# Nanobody design against an Actinomycetota polyketide cyclase family protein

The site on this target, a polyketide cyclase/dehydrase and lipid transport protein from Actinomycetota, posed a problem of mixed chemistry. A loop proline and several aliphatic helix residues lay among charges of both signs, so a binder had to cover nonpolar surface while satisfying the polar groups beside it. All structures and binding effects described here were predicted by computation, and none was measured.

Target sequence: MSTIQVADQTFVAAQPVRVGAAVAAPNRWRQWWPDLSLEVREDRAEQGIRWAVSGALTGTMEVWLEPALDGVILHYFLHAEPTGAFDSRKVLELNRIRRVAGKKMSFEIKGELEAGRKPGEPVG

Starting nanobody, a 116-residue VHH: EVQLVESGGGQVETGGSLRLSCQASGSTSSIYVMAWFRQRPGKEREFVATILVDGGITTYGSSVKGRFTISRDNAKSTVYLQMNSLKPEDTAVYYCYARLTDDLSWGQGTQVTVSS

In silico complex, binder last:
């Protein structure tokens, strides 16, 4: 069981291929997770992406894209240990930081891909 | 909320050095990481360097590793980027970036121009 464990879901009203492309843009990863170095372990395109994580954390990170209704459920997972020594009293705050970072990534993608959609309009 | 102000940009010859500074103000105690990004002409904004507030772990983009050094002062409100062995391809607007627990902030940018 990892010290850092994040599992989150966000609905994005967009085609899975568009969401997959947005997540897999390497120049964006450091904006979402500036203190993490990511090495792609598997690029599943419209199904998501998996990374090995190093830097401030050591572990694994994944986005899984589940088609749903007229869009996709973006599942975000992070399982990692802080690199080096850490104060175990800070575990809750460390997990909160990572939950918020993952949610910001998901909402940024949602906001971008849903921009300009009117109520009831088909996804692009 | 956090405001970031970059300084230290300018024009320098190939092989020269510059030191950029970024001063943070406002709710700076919630910052957990500070970083530099740059945007070269006609390119997307790209990662340059990062420093973790707790523990000081640093990482660098592959194109600058070994030439650039990110550091932070004792007051933990200012971050620096020492840029050595500059090349024309380092010409860009350099942006300071901070992540807070619940937010993020970008500076307005400072121009670095490296002439042949």
């Amino acid at each position: 069981m990892s010290t850092i464990q994040v599992a989150d879901q966000t609905f994005v009203a967009a085609q899975p291929v568009r969401v997959g492309a947005a997540v897999a843009a390497p120049n964006r990863w450091r904006q979402w997770w500036p203190d993490l170095s990511l090495e792609v372990r598997e690029d599943r395109a419209e199904q998501g992406i998996r990374w090995a994580v190093s830097g401030a954390l050591t572990g694994t990170m994944e986005v899984w894209l589940e088609p749903a209704l007229d869009g996709v459920i973006l599942h975000y997972f992070l399982h990692a240990e802080p690199t080096g020594a850490f104060d175990s009293r800070k575990v809750l705050e460390l997990n909160r930081i990572r939950r918020v970072a993952g949610k910001k990534m998901s909402f940024e993608i949602k906001g971008e891909l849903e921009a300009g959609r009117k109520p009831g309009e088909p996804v692009g | 909320e956090v405001q970031l102000v970059e300084s230290g940009g300018g024009q320098v010859e190939t092989g020269g050095s510059l030191r950029l500074s970024c001063q943070a103000s406002g709710s700076t105690s919630s910052i957990y990481v500070m970083a530099w990004f740059r945007q070269r002409p006609g390119k997307e904004r790209e990662f340059v360097a990062t420093i973790l507030v707790d523990g000081g772990i640093t990482t660098y983009g592959s194109s600058v590793k070994g030439r650039f050094t990110i550091s932070r002062d004792n007051a933990k409100s200012t971050v620096y980027l020492q840029m050595n062995s500059l090349k024309p391809e380092d010409t860009a607007v350099y942006y300071c970036y901070a992540r807070l627990t619940d937010d993020l902030s970008w500076g307005q940018g400072t121009q670095v121009t490296v002439s042949s």

Residues are numbered sequentially along each chain, not by an antibody scheme, and belong to the binder unless marked as the target's. Each candidate was made from the baseline, the best design so far, and compared with it.

1. The T50V variant's predicted affinity was higher than that of the starting design. In CDR2, threonine had rested against target P34 and D35 and hydrogen-bonded to that proline's backbone. Valine kept only the packing, and T59 lost its hydrogen bond to target R30. A nonpolar group of similar size may have suited the proline better. T50V entered the baseline.

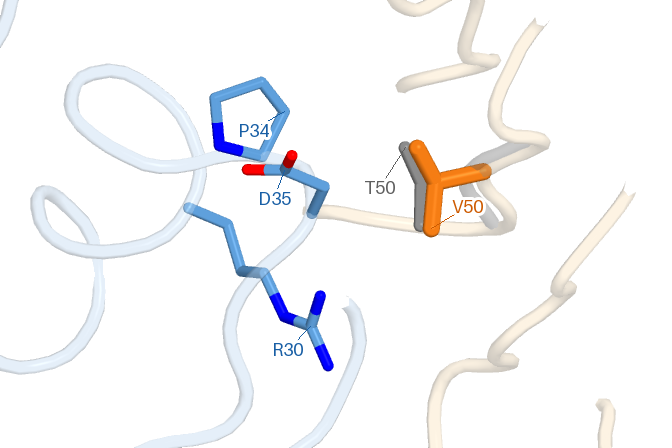
T50V beside target R30, P34 and D35, with the old side chain gray, the new one orange and target residues blue. These views use one predicted model apiece and draw its polar contacts as dashes; only those that persist from model to model count as bonds in the text.

2. In this binder, Y97R sharply reduced predicted binding. The CDR3 tyrosine had lain against target P34 and hydrogen-bonded to the backbone of target Q31. With arginine no reliable complex emerged, perhaps because a flexible cation could not replace the ring.

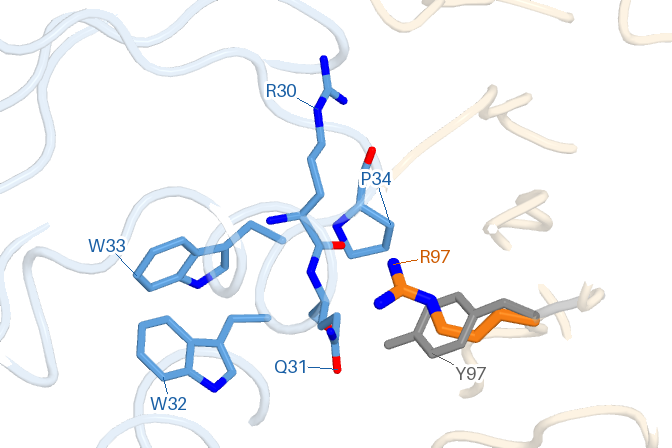
Y97R overlaid on the baseline pose, with target R30 through P34.

3. Relative to the baseline, T59W+Y97V+D102W made the nanobody a far poorer predicted binder, with no dependable placement. The mutations enlarged a CDR2 residue that had only grazed target R30 and S37, removed the Y97 ring, and eliminated the CDR3 carboxylate paired with target R96. Their effects could not be separated.

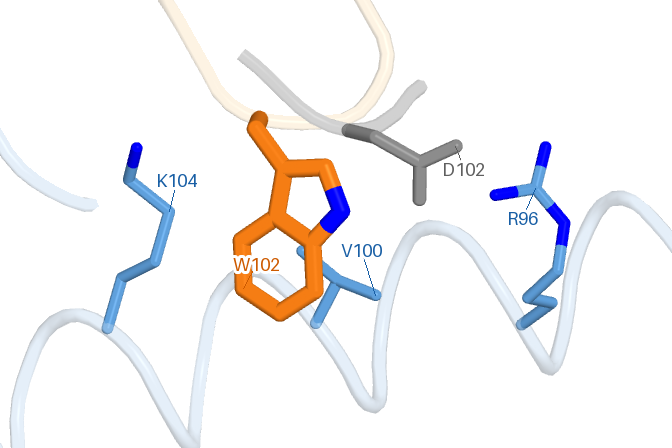
D102W with target R96, V100 and K104.

4. Introducing Y32F greatly lowered predicted affinity and left the binding mode uncertain. This CDR1 tyrosine had leaned on target I97. Phenylalanine lacks only the hydroxyl, which had no identified target partner, so the contacts did not explain the loss.

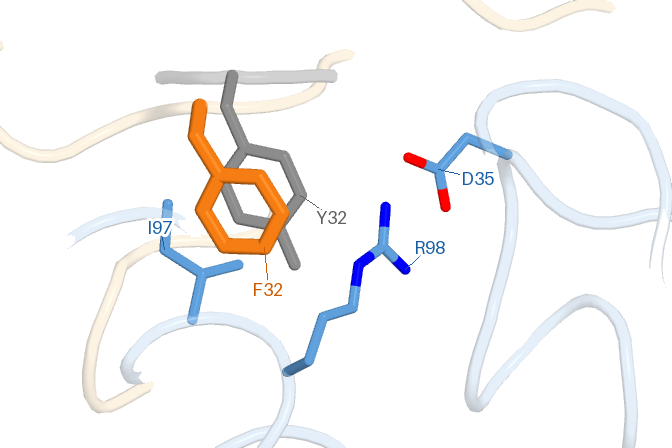
Y32F with target D35, I97 and R98.

5. The computed affinity of V50P+Y97W+D102E fell far below the baseline's, and no trustworthy complex was found. Proline may have distorted the strand facing target P34, tryptophan may have fitted badly beside target Q31, or glutamate may have shifted the salt bridge to target R96.

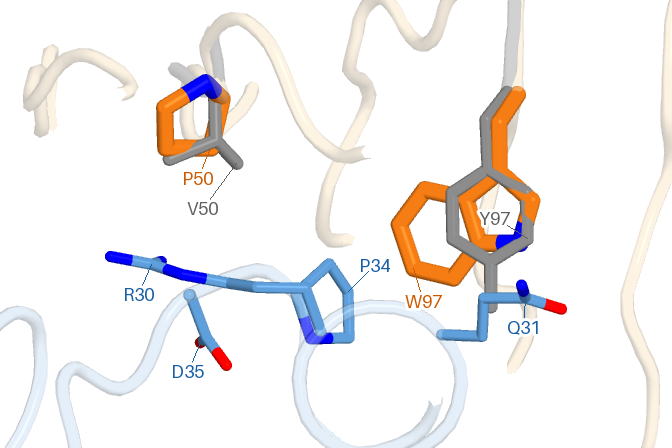
Y97W and V50P overlaid on the baseline pose, with target R30, Q31, P34 and D35.

6. D103E strongly reduced modelled binding. Either acid at this CDR3 position merely brushed target K104, but R99 lost its backbone hydrogen bond with target Q31 and its contact with target P34. The longer side chain may therefore have acted indirectly, by disturbing the loop.

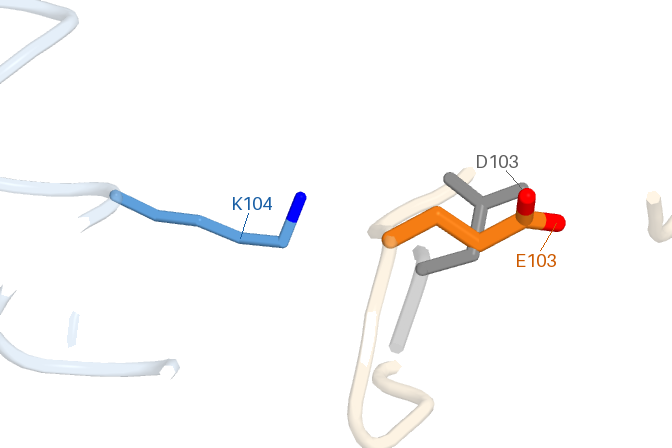
D103E with target K104.

7. L104Y made the nanobody a much poorer predicted binder. The CDR3 leucine had made no lasting target contact. Tyrosine reached target K104, but T101 came away from target I97, suggesting that the new contact cost the loop its fit elsewhere.

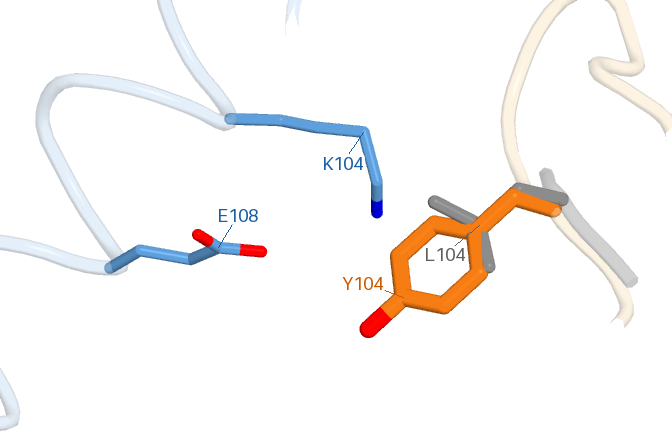
L104Y with target K104 and E108.

8. Introducing D102W alone lowered computed affinity steeply. Tryptophan gave up the salt bridge to target R96 for packing against target V100 and a backbone hydrogen bond to target K104, while R99 lost contact with target P34. The gains apparently did not cover the losses.

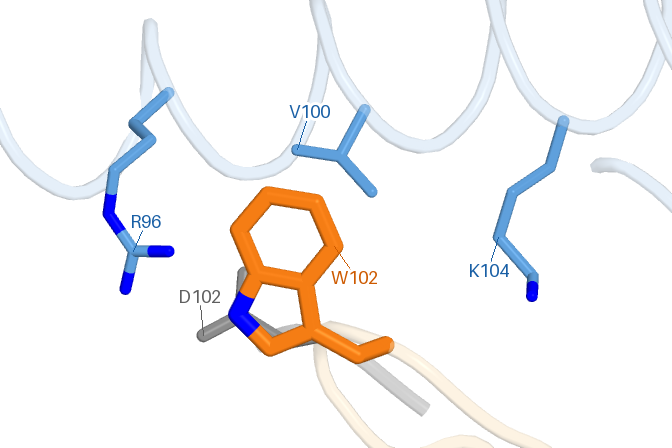
D102W with target R96, V100 and K104.

9. The Y32K variant's expected affinity was far lower than the baseline's, and its orientation was unresolved. Lysine put a flexible, charged chain where a ring had covered target I97. Since phenylalanine had also failed, lost aromaticity alone seemed an incomplete explanation.

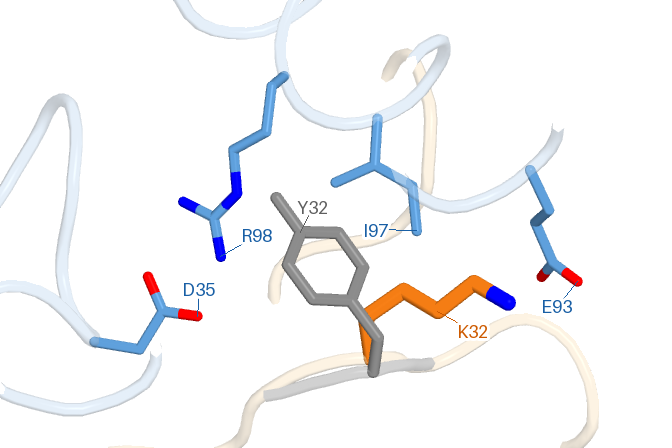
Y32K overlaid on the baseline pose, with target D35, E93, I97 and R98.

10. In this binder, L52I+T59N+Y97T severely reduced predicted binding, leaving no credible pose. L52 in CDR2 had sat against target D35 and A56, while T59 had hardly touched the target. Losing the Y97 ring from target P34 was a plausible cause, but it was not isolated.

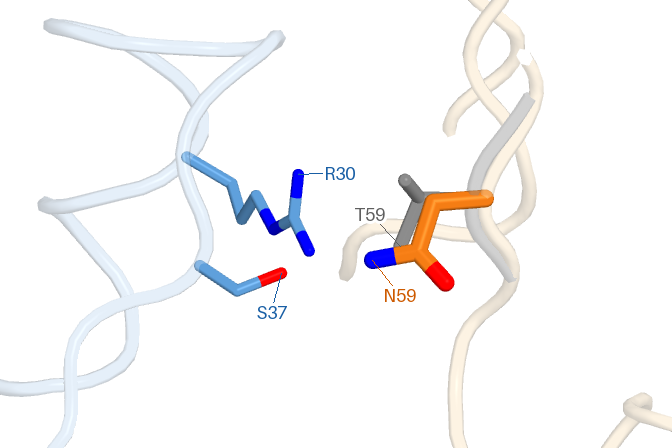
T59N overlaid on the baseline pose, with target R30 and S37.

11. Relative to the baseline, D103Q gave a poorer predicted binder. Glutamine, like aspartate, only skimmed target K104. R99 gained contact with target A101 but again let go of target Q31 and P34. As acid and amide both had this effect, length seemed more relevant than charge.

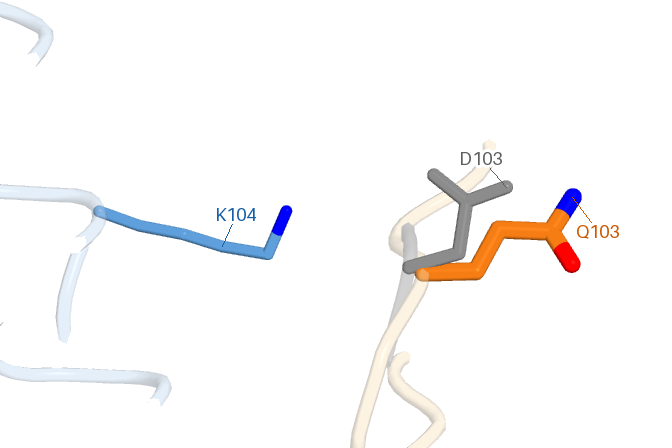
D103Q with target K104.

12. Introducing V50I drastically lowered modelled affinity, and the nanobody could not be placed reliably. Valine had fitted against target P34 and D35, where there may have been no room for another carbon.

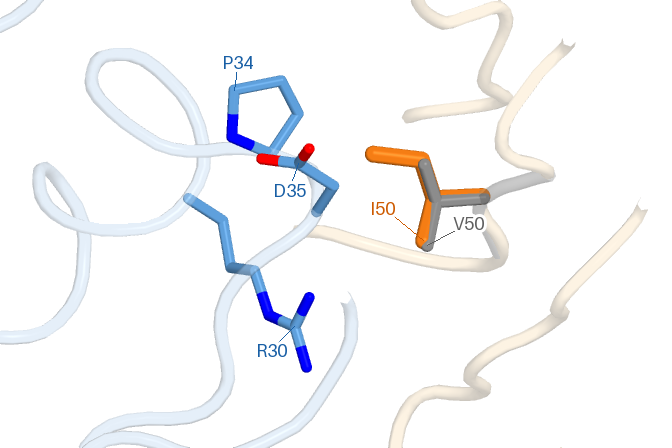
V50I overlaid on the baseline pose, with target R30, P34 and D35.

13. Predicted affinity for Y32V+Y97K+R99M was far below the baseline's, with no convincing complex. The mutations removed the rings lying on target I97 and P34, along with the arginine that hydrogen-bonded to the backbone of target Q31 and W32. Any of these losses could have contributed.

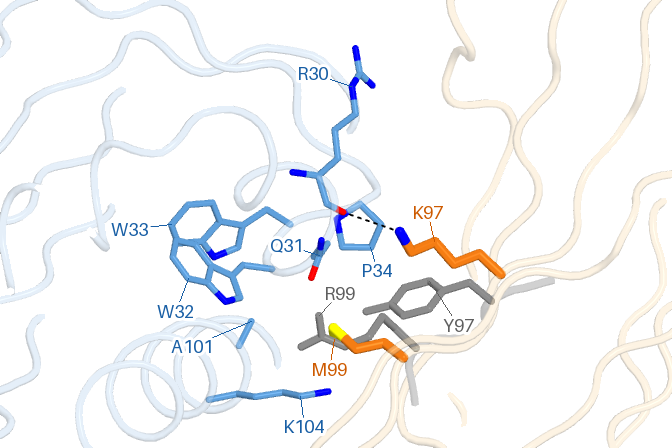
R99M and Y97K with target R30 through P34, A101 and K104.

14. In this binder, L52N+D54Y+D102R boosted predicted binding. N52 stayed against target A56 and formed a hydrogen bond with target D35. Also in CDR2, Y54 traded a salt bridge with target K90 for a hydrogen bond to target E93 and packing along target E93, L94 and I97. R102 met target V100 but brought a like charge near target R96. Elsewhere, I57 settled against target G55 and A56, and T59 regained its bond to target R30. The CDR2 gains may have outweighed the repulsion, although no mutation was tested alone. All three entered the baseline.

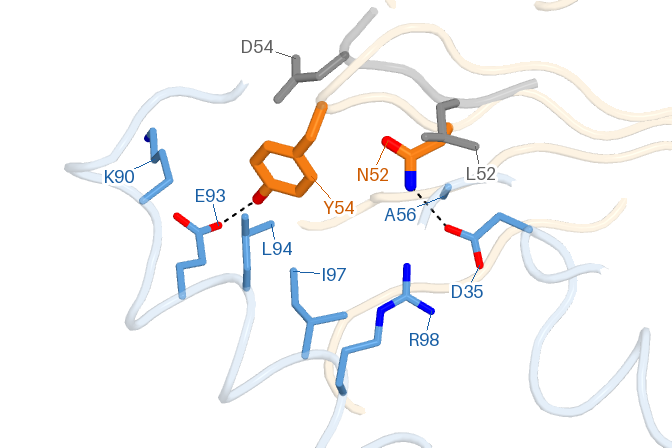
L52N and D54Y with target D35, A56, K90, E93, L94 and I97.

15. Relative to the new baseline, V33F+Y54S+T101R made a far poorer predicted binder with no settled pose. Phenylalanine in CDR1 may have crowded target P34 and D35, where valine had fitted. Serine removed the ring from the target helix, and arginine added positive charge where T101 had touched target R96 and I97.

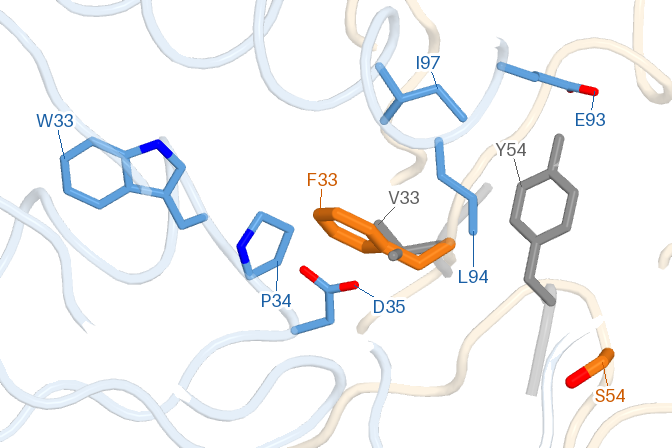
V33F and Y54S overlaid on the baseline pose, with target P34, D35, E93, L94 and I97.

16. Introducing V33I+T59V+R99D greatly lowered expected affinity and left the complex ill-defined. Isoleucine added bulk beside target P34, valine lacked the hydroxyl that had bonded to target R30, and aspartate could not donate arginine's hydrogen bonds to the target backbone. Each one's share was unknown.

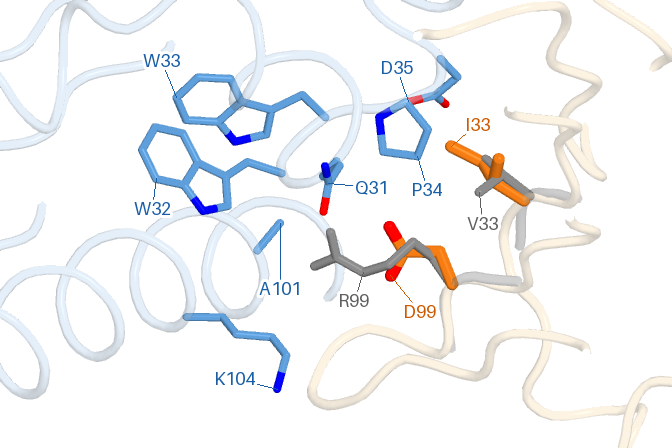
R99D and V33I overlaid on the baseline pose, with target Q31 through D35.

17. The computed affinity of Y32N+Y54K+I57T was much lower than the baseline's, with no reliable geometry. Both tyrosines on target I97 were gone, and the isoleucine against target G55 and A56 became smaller and more polar. Together these probably stripped away too much nonpolar contact.

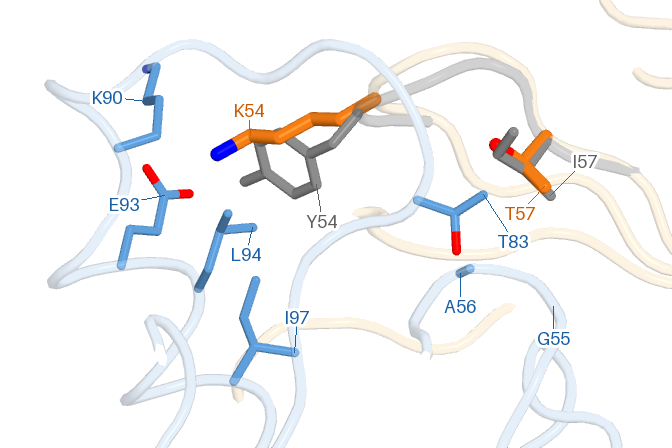
Y54K and I57T overlaid on the baseline pose, with target G55, A56, E93, L94 and I97.

18. N52A+Y54S+T101R heavily reduced modelled binding, and no clear pose remained. Alanine could not hydrogen-bond to target D35, serine was probably too small to span the target helix, and arginine risked repulsion from target R96. Candidate 15 shared the latter two mutations, which cast suspicion on them without isolating either.

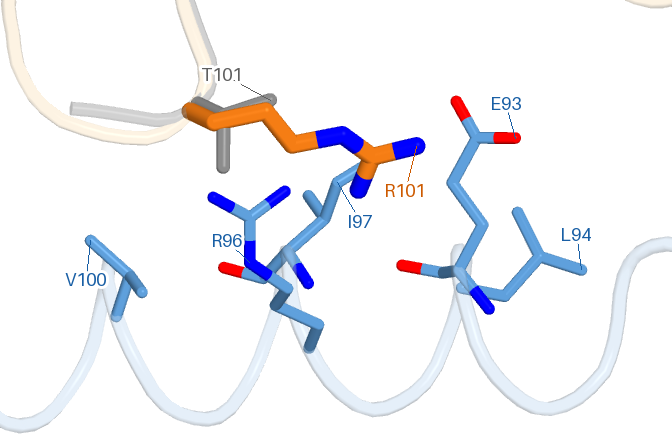
T101R overlaid on the baseline pose, with target E93, R96, I97 and V100.

The best design was candidate 14, which carried T50V+L52N+D54Y+D102R. It was predicted to bind far better than the starting nanobody, and its interface was modelled with confidence.

Final sequence: EVQLVESGGGQVETGGSLRLSCQASGSTSSIYVMAWFRQRPGKEREFVAVINVYGGITTYGSSVKGRFTISRDNAKSTVYLQMNSLKPEDTAVYYCYARLTRDLSWGQGTQVTVSS

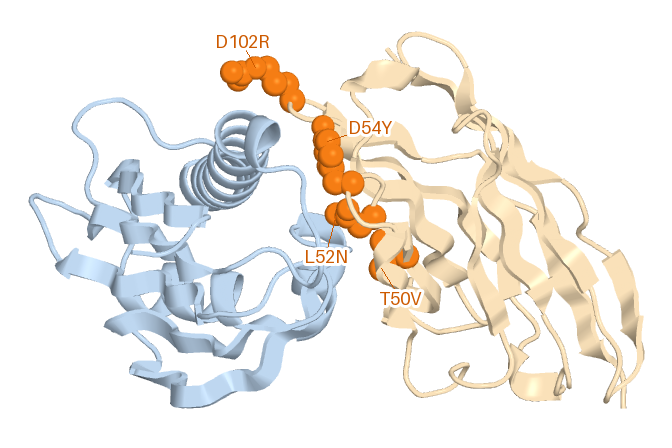
The final complex, with the target pale blue, the binder pale orange and side chains that differ from the start as orange spheres.

Overall, the predictions favored a binder that gripped the target segment from R30 to D35. V33 and V50 supplied compact nonpolar packing, while Y97 and R99 combined contact on target P34 with hydrogen bonds to the target backbone. Framework F37, F47 and E44 also made contacts but were never varied. On the target helix around I97, the preferred design had tyrosines at 32 and 54 and threonine at 101. It also placed hydrogen-bonding groups at 52 and 59 and an aliphatic chain at 57. Support for N52, Y54 and R102 applied only to the three together.

The predictions disfavored replacing Y32 or Y97, enlarging V50 to isoleucine, and adding aromatic bulk at 102 or 104. They also disfavored lengthening D103, a residue that scarcely met the target but appeared to help hold R99 in place.